Shaping a nanobody against the FliG C-terminal domain-containing protein

A phenylalanine stood out as the only aromatic residue in a largely helical site, among aliphatic, polar and charged neighbours. The site belonged to the flagellar motor switch protein FliG C-terminal domain-containing protein of a Clostridiales bacterium.

Target sequence, possibly a single domain: MQLDNDTLRKLLELDDESFRSIIRKISIAAGADQAKTEAFASDVSGIKRSLSKMTPAQAEKILNTAGKEKSDEILRIIKGGR

Starting nanobody: EVQLVESGGGLVQAGGSLRLSCAASGRTDSISSMGWFRQAPGKERTFVARIRLSEPSTYYADSVKGRFTISRDNAKNTVYLQMNSLKPEDTAIYYCAAMKRTEFLYLDIYWGQGTQVTVSS

Co-folded model of the target and the binder:
Amino acid sequence: MQLDNDTLRKLLELDDESFRSIIRKISIAAGADQAKTEAFASDVSGIKRSLSKMTPAQAEKILNTAGKEKSDEILRIIKGGR
Amino acid sequence: EVQLVESGGGLVQAGGSLRLSCAASGRTDSISSMGWFRQAPGKERTFVARIRLSEPSTYYADSVKGRFTISRDNAKNTVYLQMNSLKPEDTAIYYCAAMKRTEFLYLDIYWGQGTQVTVSS
């Protein structure tokens, strides 16, 4: 399962609350506790800005540092939980 | 290493105001945001407010919007939480947090020791 430009574009086009919900799910999947998850989710515009400067390959490289199982789960969340 | 020192907590009657301060020292050059969390007895630590240090942007928990204001003194690496119209449910230990985002998926948090806020009815 891979990220592509269409997936990243759709993610970046979400309204802030939809994006924040996905960020919470990603944070939980990455193993963060609730305080860390809310800290992470508090800065949607900062996360969107960082992500908009990346190619899909760059974003995947960062995901893969979490290991295969976590990166696969995060990719499923990004693609709509399927 | 980052050190955070909170001050300004205390006892106040409902409807009153308090202003919390948090001074950051140490290796602060990589801190992207600072904020406040709070923890009531027997509860988990919950988010209150955040301010971004480079492009000022604030975000508040719904329970404090319109009553609390987070602000920053750019010259002193100090953030403030102005708490107005305080309610008994605001009673908690308030923790300053400094947040460093190393990648878009990774966040380090540094915590202060906390300051007690007690709101009596």
């Amino acid at each position: 399962m891979q990220l592509d430009n269409d997936t990243l574009r759709k993610l970046l086009e979400l309204d802030d609350e939809s994006f924040r919900s996905i960020i919470r799910k990603i944070s939980i999947a990455a193993g963060a506790d609730q305080a860390k998850t809310e800290a992470f989710a508090s800065d949607v515009s900062g996360i969107k800005r960082s992500l908009s400067k990346m190619t899909p390959a760059q974003a995947e490289k960062i995901l893969n540092t979490a290991g295969k199982e976590k990166s696969d789960e995060i990719l499923r969340i990004i693609k709509g939980g399927r | 290493e980052v050190q955070l020192v909170e001050s300004g907590g205390g006892l106040v009657q409902a409807g009153g105001s308090l202003r919390l301060s948090c001074a950051a020292s140490g290796r602060t050059d990589s801190i992207s945001s600072m904020g406040w969390f709070r923890q009531a007895p027997g509860k988990e630590r919950t988010f209150v407010a955040r301010i971004r240090l480079s492009e000022p942007s604030t975000y508040y928990a719904d329970s404090v919007k319109g009553r609390f204001t987070i602000s920053r003194d750019n010259a002193k690496n100090t953030v403030y939480l102005q708490m107005n119209s305080l309610k008994p449910e605001d009673t908690a230990i308030y923790y300053c947090a400094a947040m460093k985002r190393t990648e878009f998926l990774y966040l380090d948090i540094y915590w202060g020791q906390g300051t007690q806020v007690t709101v009596s009815s």

All structures and outcomes were computed, and none was measured in an experiment. Residues were numbered sequentially along each chain, without an antibody numbering scheme.

At the start, the binder's CDR3 covered that phenylalanine, F40, and the target's hydrophobic L51, M54, I62 and L63. CDR2 met the target's polar R20, S42, D43 and S45, while framework aromatics rested on its A35, A39 and S42. Each candidate added one binder mutation to the running best and was compared with it.

1. L105I, in CDR3, was predicted to be harmless but no help. Leucine had packed against the target's L63, and isoleucine also reached I26 and I62. The wider contact brought no advantage, so the starting design remained the running best.

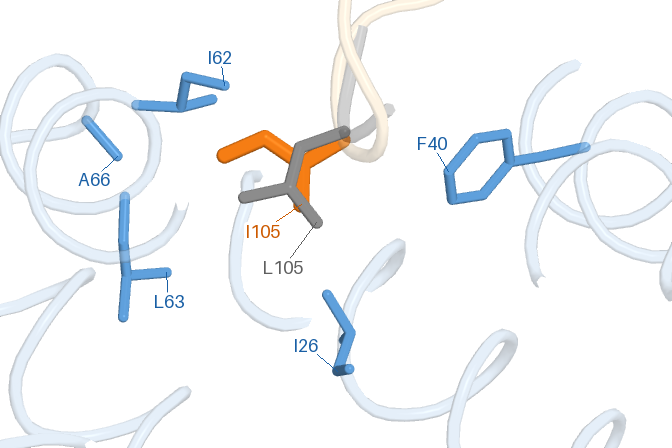
L105I, with the old side chain in gray, the new one in orange and target residues I26, I62 and L63 in blue. These views use one predicted model apiece and draw its polar contacts as dashes; a bond that most other predictions lack is treated as absent in the text.

2. With Y59T in CDR2, the modelled interface held level. Tyrosine had hydrogen-bonded to the target's R20 and lain against R20 and S42, whereas threonine made no lasting contact. Framework contacts shifted, with the binder's R45 reaching the target's Q34 and A35, perhaps in compensation. Tyrosine stayed.

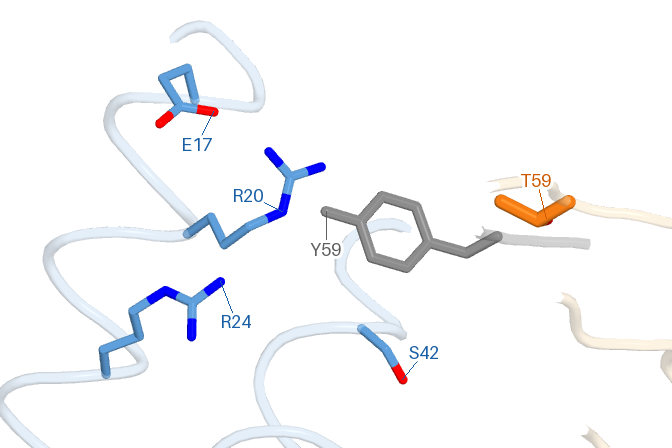
Y59T beside target residues R20 and S42.

3. The CDR3 mutation Y106D left the prediction essentially unchanged and was not kept. Hydrogen bonds to the target's T65 and the backbone of A66 gave way to a glancing contact with F40, suggesting that those bonds were dispensable.

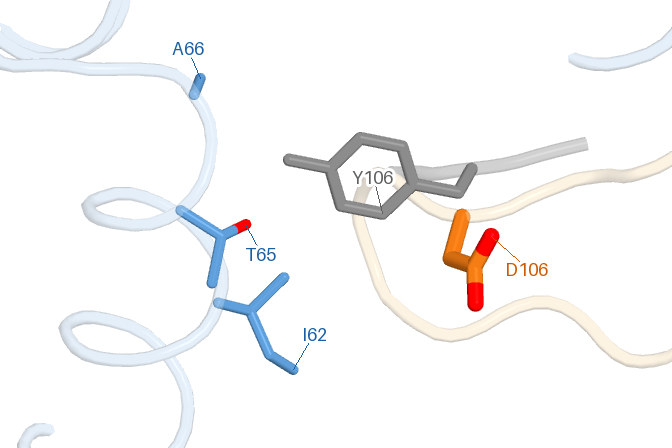
Y106D with target residues I62, T65 and A66.

4. R52F, in CDR2, came out behind in the prediction. Arginine had formed a salt bridge with the target's D43 and a hydrogen bond to S45, despite lying near the like-charged R49. The mutant could not be placed reliably on the target, so its contacts offered no explanation.

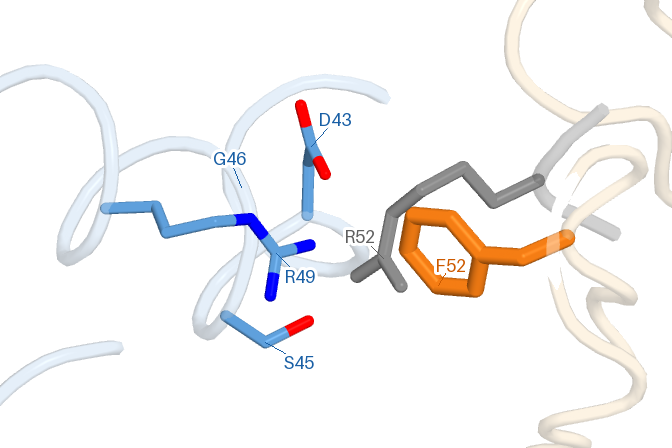
R52F near target residues D43, S45 and R49.

5. R52G, at the same position, was predicted to be neutral, and arginine stayed. Glycine gave up the bonds to the target's D43 and S45 without replacing them. Phenylalanine had therefore probably suffered from its hydrophobic bulk in a polar setting more than from the missing salt bridge.

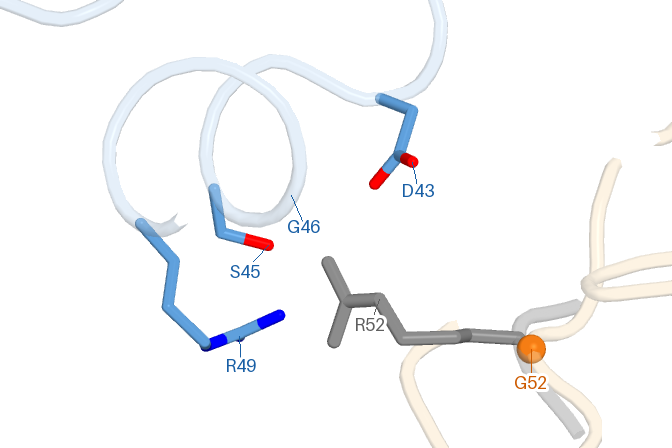
R52G near target residues D43, S45 and R49.

6. The modelled interface deteriorated with Y59W. Tryptophan only grazed the target's R20, where tyrosine had hydrogen-bonded, and the binder's L107 lost its backbone hydrogen bond to the target's K36. Since the smaller threonine had been tolerated, the larger ring may have unsettled the fit.

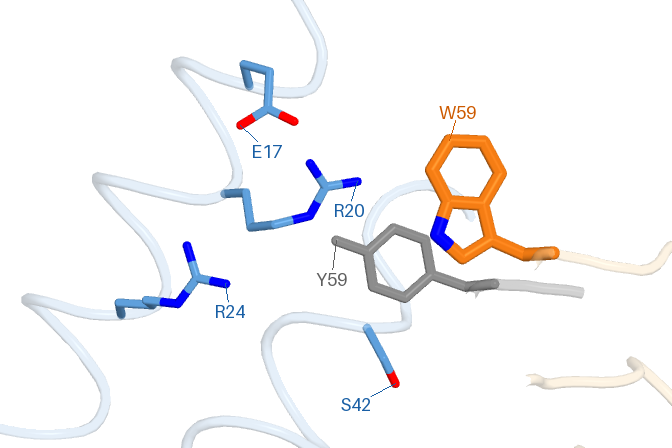
Y59W beside target residues R20 and S42.

7. L105K was predicted to be harmful. Leucine had rested on the target's L63, but the lysine candidate yielded no trustworthy arrangement of the complex. The cost of bringing a charge against a hydrophobic surface was a plausible cause.

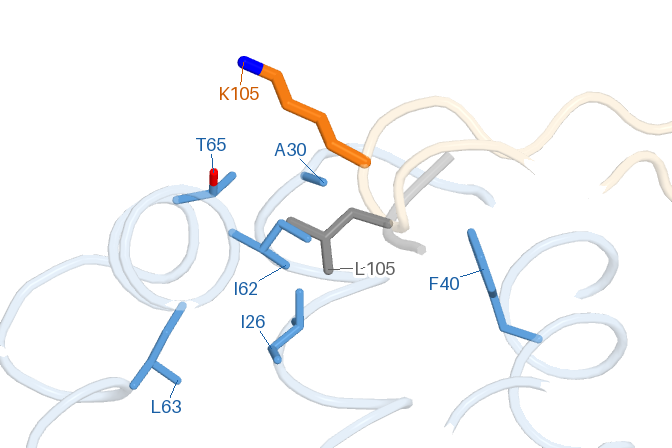
L105K with target residues I26, I62 and L63.

8. E103Q, in CDR3, made no real difference to the prediction and was dropped. Glutamate had packed against the target's I62, which glutamine scarcely reached. Removing the charge at the same side-chain length apparently gained nothing.

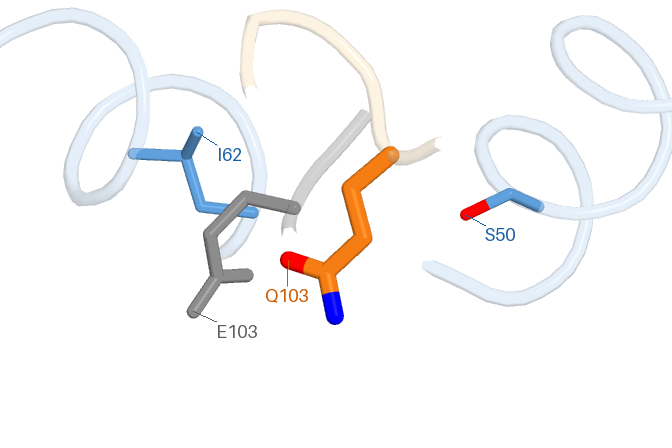
E103Q with target residues S50 and I62.

9. With E103N, the modelled interface improved, and this candidate became the running best. Asparagine kept the packing on the target's I62. Nearby, the binder's R101 gained packing on the target's F40 and G46, and the binder's Y106 on T65. Given glutamine's result, the shorter side chain may have let CDR3 settle more closely.

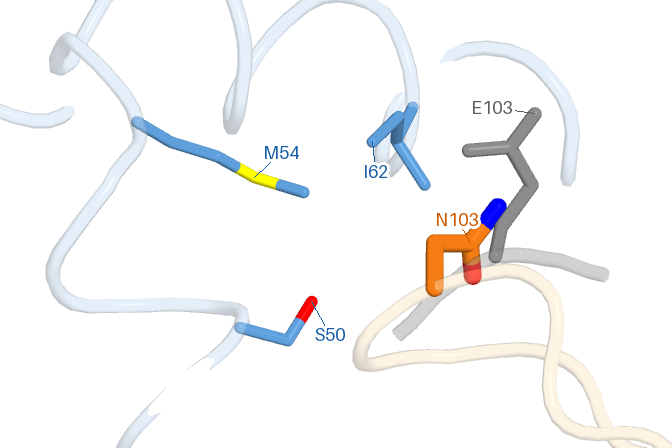
E103N with target residues S50, M54 and I62.

10. Y106Q came out level with the new running best in the prediction and was set aside. Tyrosine had packed on the target's I62 and T65 and hydrogen-bonded to T65 and A66, while glutamine merely brushed F40. As with aspartate, the ring seemed optional.

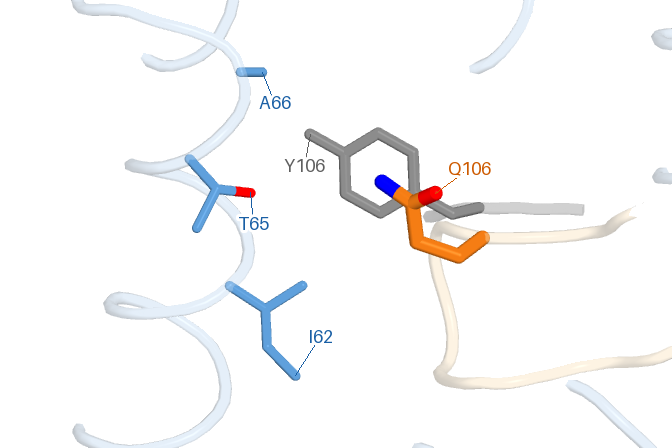
Y106Q beside target residues I62, T65 and A66.

11. N103D was predicted to be harmless, though asparagine was retained. Aspartate also lay against the target's I62, while the binder's Y106 lost its packing on T65. Tolerance of the restored charge supported the inference that length mattered more here.

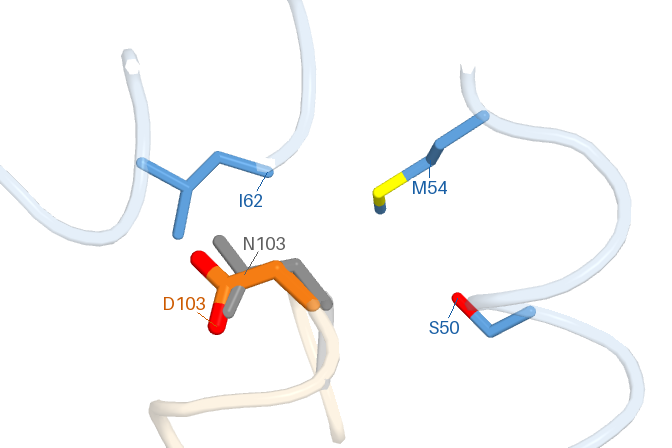
N103D with target residues S50, M54 and I62.

12. The modelled interaction got weaker with L107S, in CDR3. Leucine had covered the target's A39 and F40 while its backbone hydrogen-bonded to K36. Serine hardly touched K36 and F40, probably being too small and polar to hold this stretch against the helix.

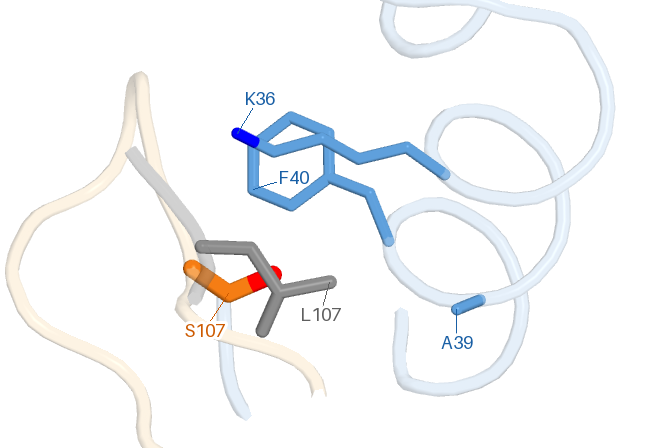
L107S near target residues K36, A39 and F40.

13. F104K, in CDR3, came out far behind in the prediction. Phenylalanine had nestled among the target's L51, M54, A59 and I62, whereas lysine lay against S50 and M54. The binder's R101 also lost contact with the target's F40 and G46. A flexible, charged chain seemed a poor substitute for a ring in this hydrophobic patch.

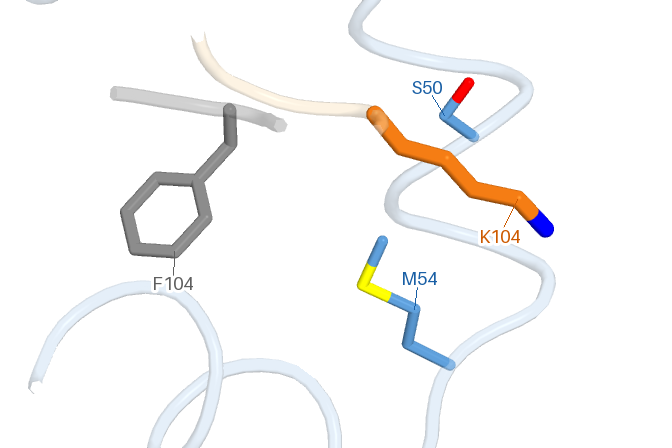
F104K with target residues S50 and M54, the old binder overlaid on the new pose.

14. L105D weakened the modelled interaction. Leucine packed on the target's I62 in the running best, but aspartate found no stable partner, and its binder neighbours lost contact with the target's A59 and T65. Both charges had now fared poorly here, pointing to a need for a nonpolar side chain.

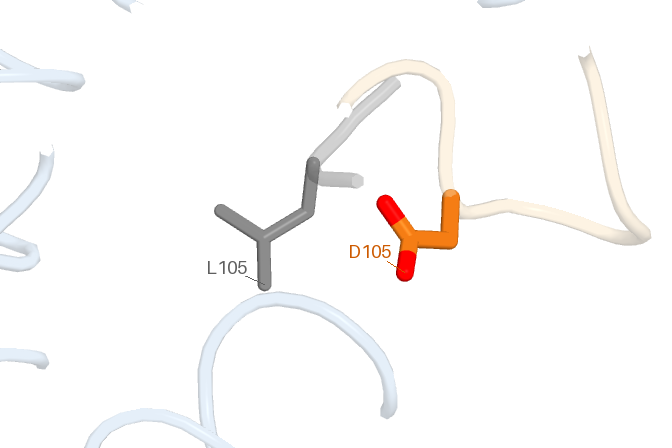
L105D, with the old binder overlaid on the new pose and no target residue near enough to draw.

15. R101F, in CDR3, was predicted to be helpful and joined E103N in the running best. Arginine had packed on the target's F40, G46 and I47 and hydrogen-bonded to the G46 backbone. Phenylalanine touched only F40, while the binder's R50 gained a hydrogen bond to the target's S42 and its I109 reached A35. The local contacts did not explain the gain, though an uncharged side chain may have suited this nonpolar surface.

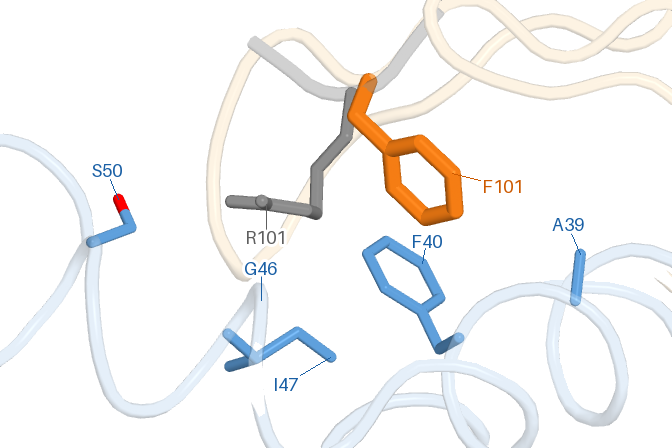
R101F beside target residues F40, G46 and I47.

16. With F104Y, the modelled interface deteriorated sharply. Phenylalanine had contacted the target's L51, M54, A59, I62 and L63. Tyrosine instead lay along D43, G46, I47 and S50, hydrogen-bonding to D43. The cost of burying a hydroxyl probably drove the ring out of the hydrophobic patch.

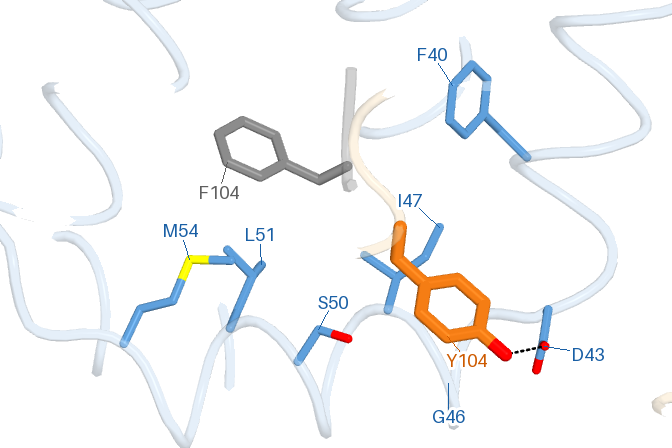
F104Y with target residues D43, G46, I47 and S50.

17. L105F made the modelled interaction much weaker. Phenylalanine kept leucine's contacts with the target's I62 and L63 and added I26, but the binder's R50 lost a hydrogen bond to the target's S42 and its salt bridge with D43. Isoleucine had reached I26 harmlessly, so the ring's bulk may have shifted the binder.

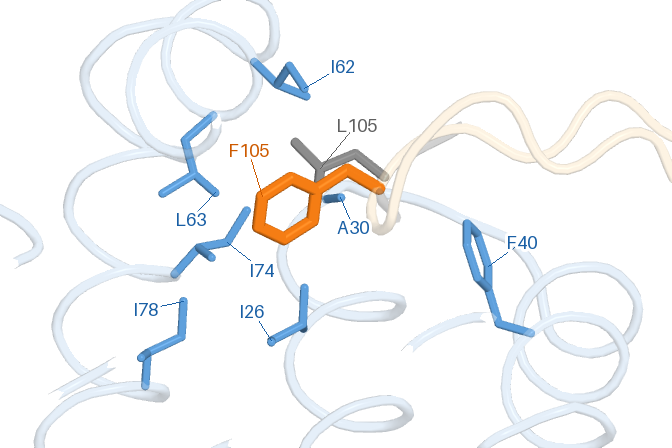
L105F among target residues I26, I62 and L63.

18. F101L came out ahead in the prediction and was carried forward. Where phenylalanine had met only the target's F40, leucine also packed on G46 and I47. The binder's L107 regained its backbone hydrogen bond to the target's K36, although the binder's R50 lost a hydrogen bond to S42 and its salt bridge with D43. Leucine seemed to offer arginine's coverage without its charge.

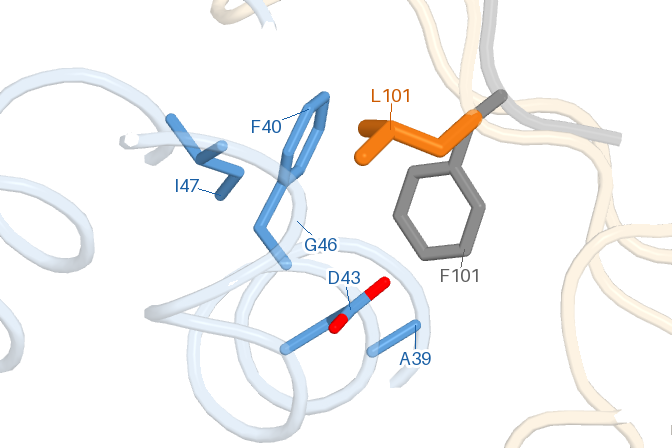
F101L beside target residues F40, G46 and I47.

19. R50Q, in CDR2, left the modelled interaction about as strong as before and was not adopted. Arginine had packed on the target's S42 and hydrogen-bonded to its backbone. Glutamine kept the packing and hydrogen-bonded to D43 instead, suggesting that a positive charge was unnecessary.

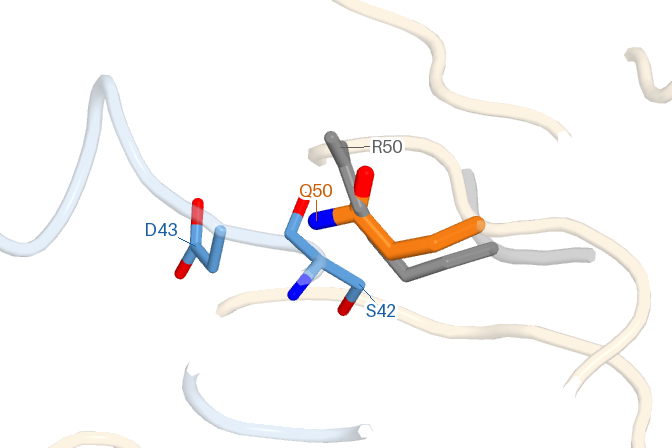
R50Q with target residues S42 and D43.

The best design overall was candidate 18, which carried E103N and R101L, the latter reached by way of phenylalanine. It came out far ahead of the start in the prediction, with a confidently modelled interface.

Final nanobody: EVQLVESGGGLVQAGGSLRLSCAASGRTDSISSMGWFRQAPGKERTFVARIRLSEPSTYYADSVKGRFTISRDNAKNTVYLQMNSLKPEDTAIYYCAAMKLTNFLYLDIYWGQGTQVTVSS

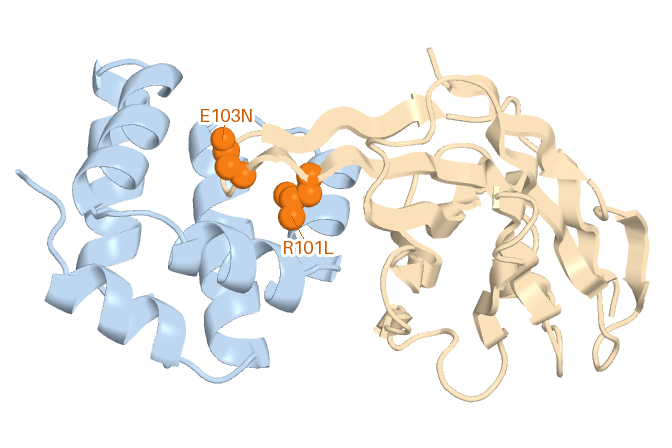
The final complex, with the target in pale blue, the binder in pale orange and the changed side chains, L101 and N103, as orange spheres.

The predictions favored an interface carried by closely fitted hydrophobic side chains in CDR3. Binder position 104 did best with phenylalanine against the target's L51, A59, I62 and L63, and position 105 with leucine or isoleucine beside it. Leucines at binder positions 101 and 107 were preferred around the target's F40, along with a short asparagine or aspartate at 103. The binder's polar contacts from 50, 52, 59 and 106 appeared individually replaceable. The choices to avoid, as modelled, were lysine or tyrosine at 104, a charge or a bulky ring at 105, serine at 107, phenylalanine at 52 and tryptophan at 59.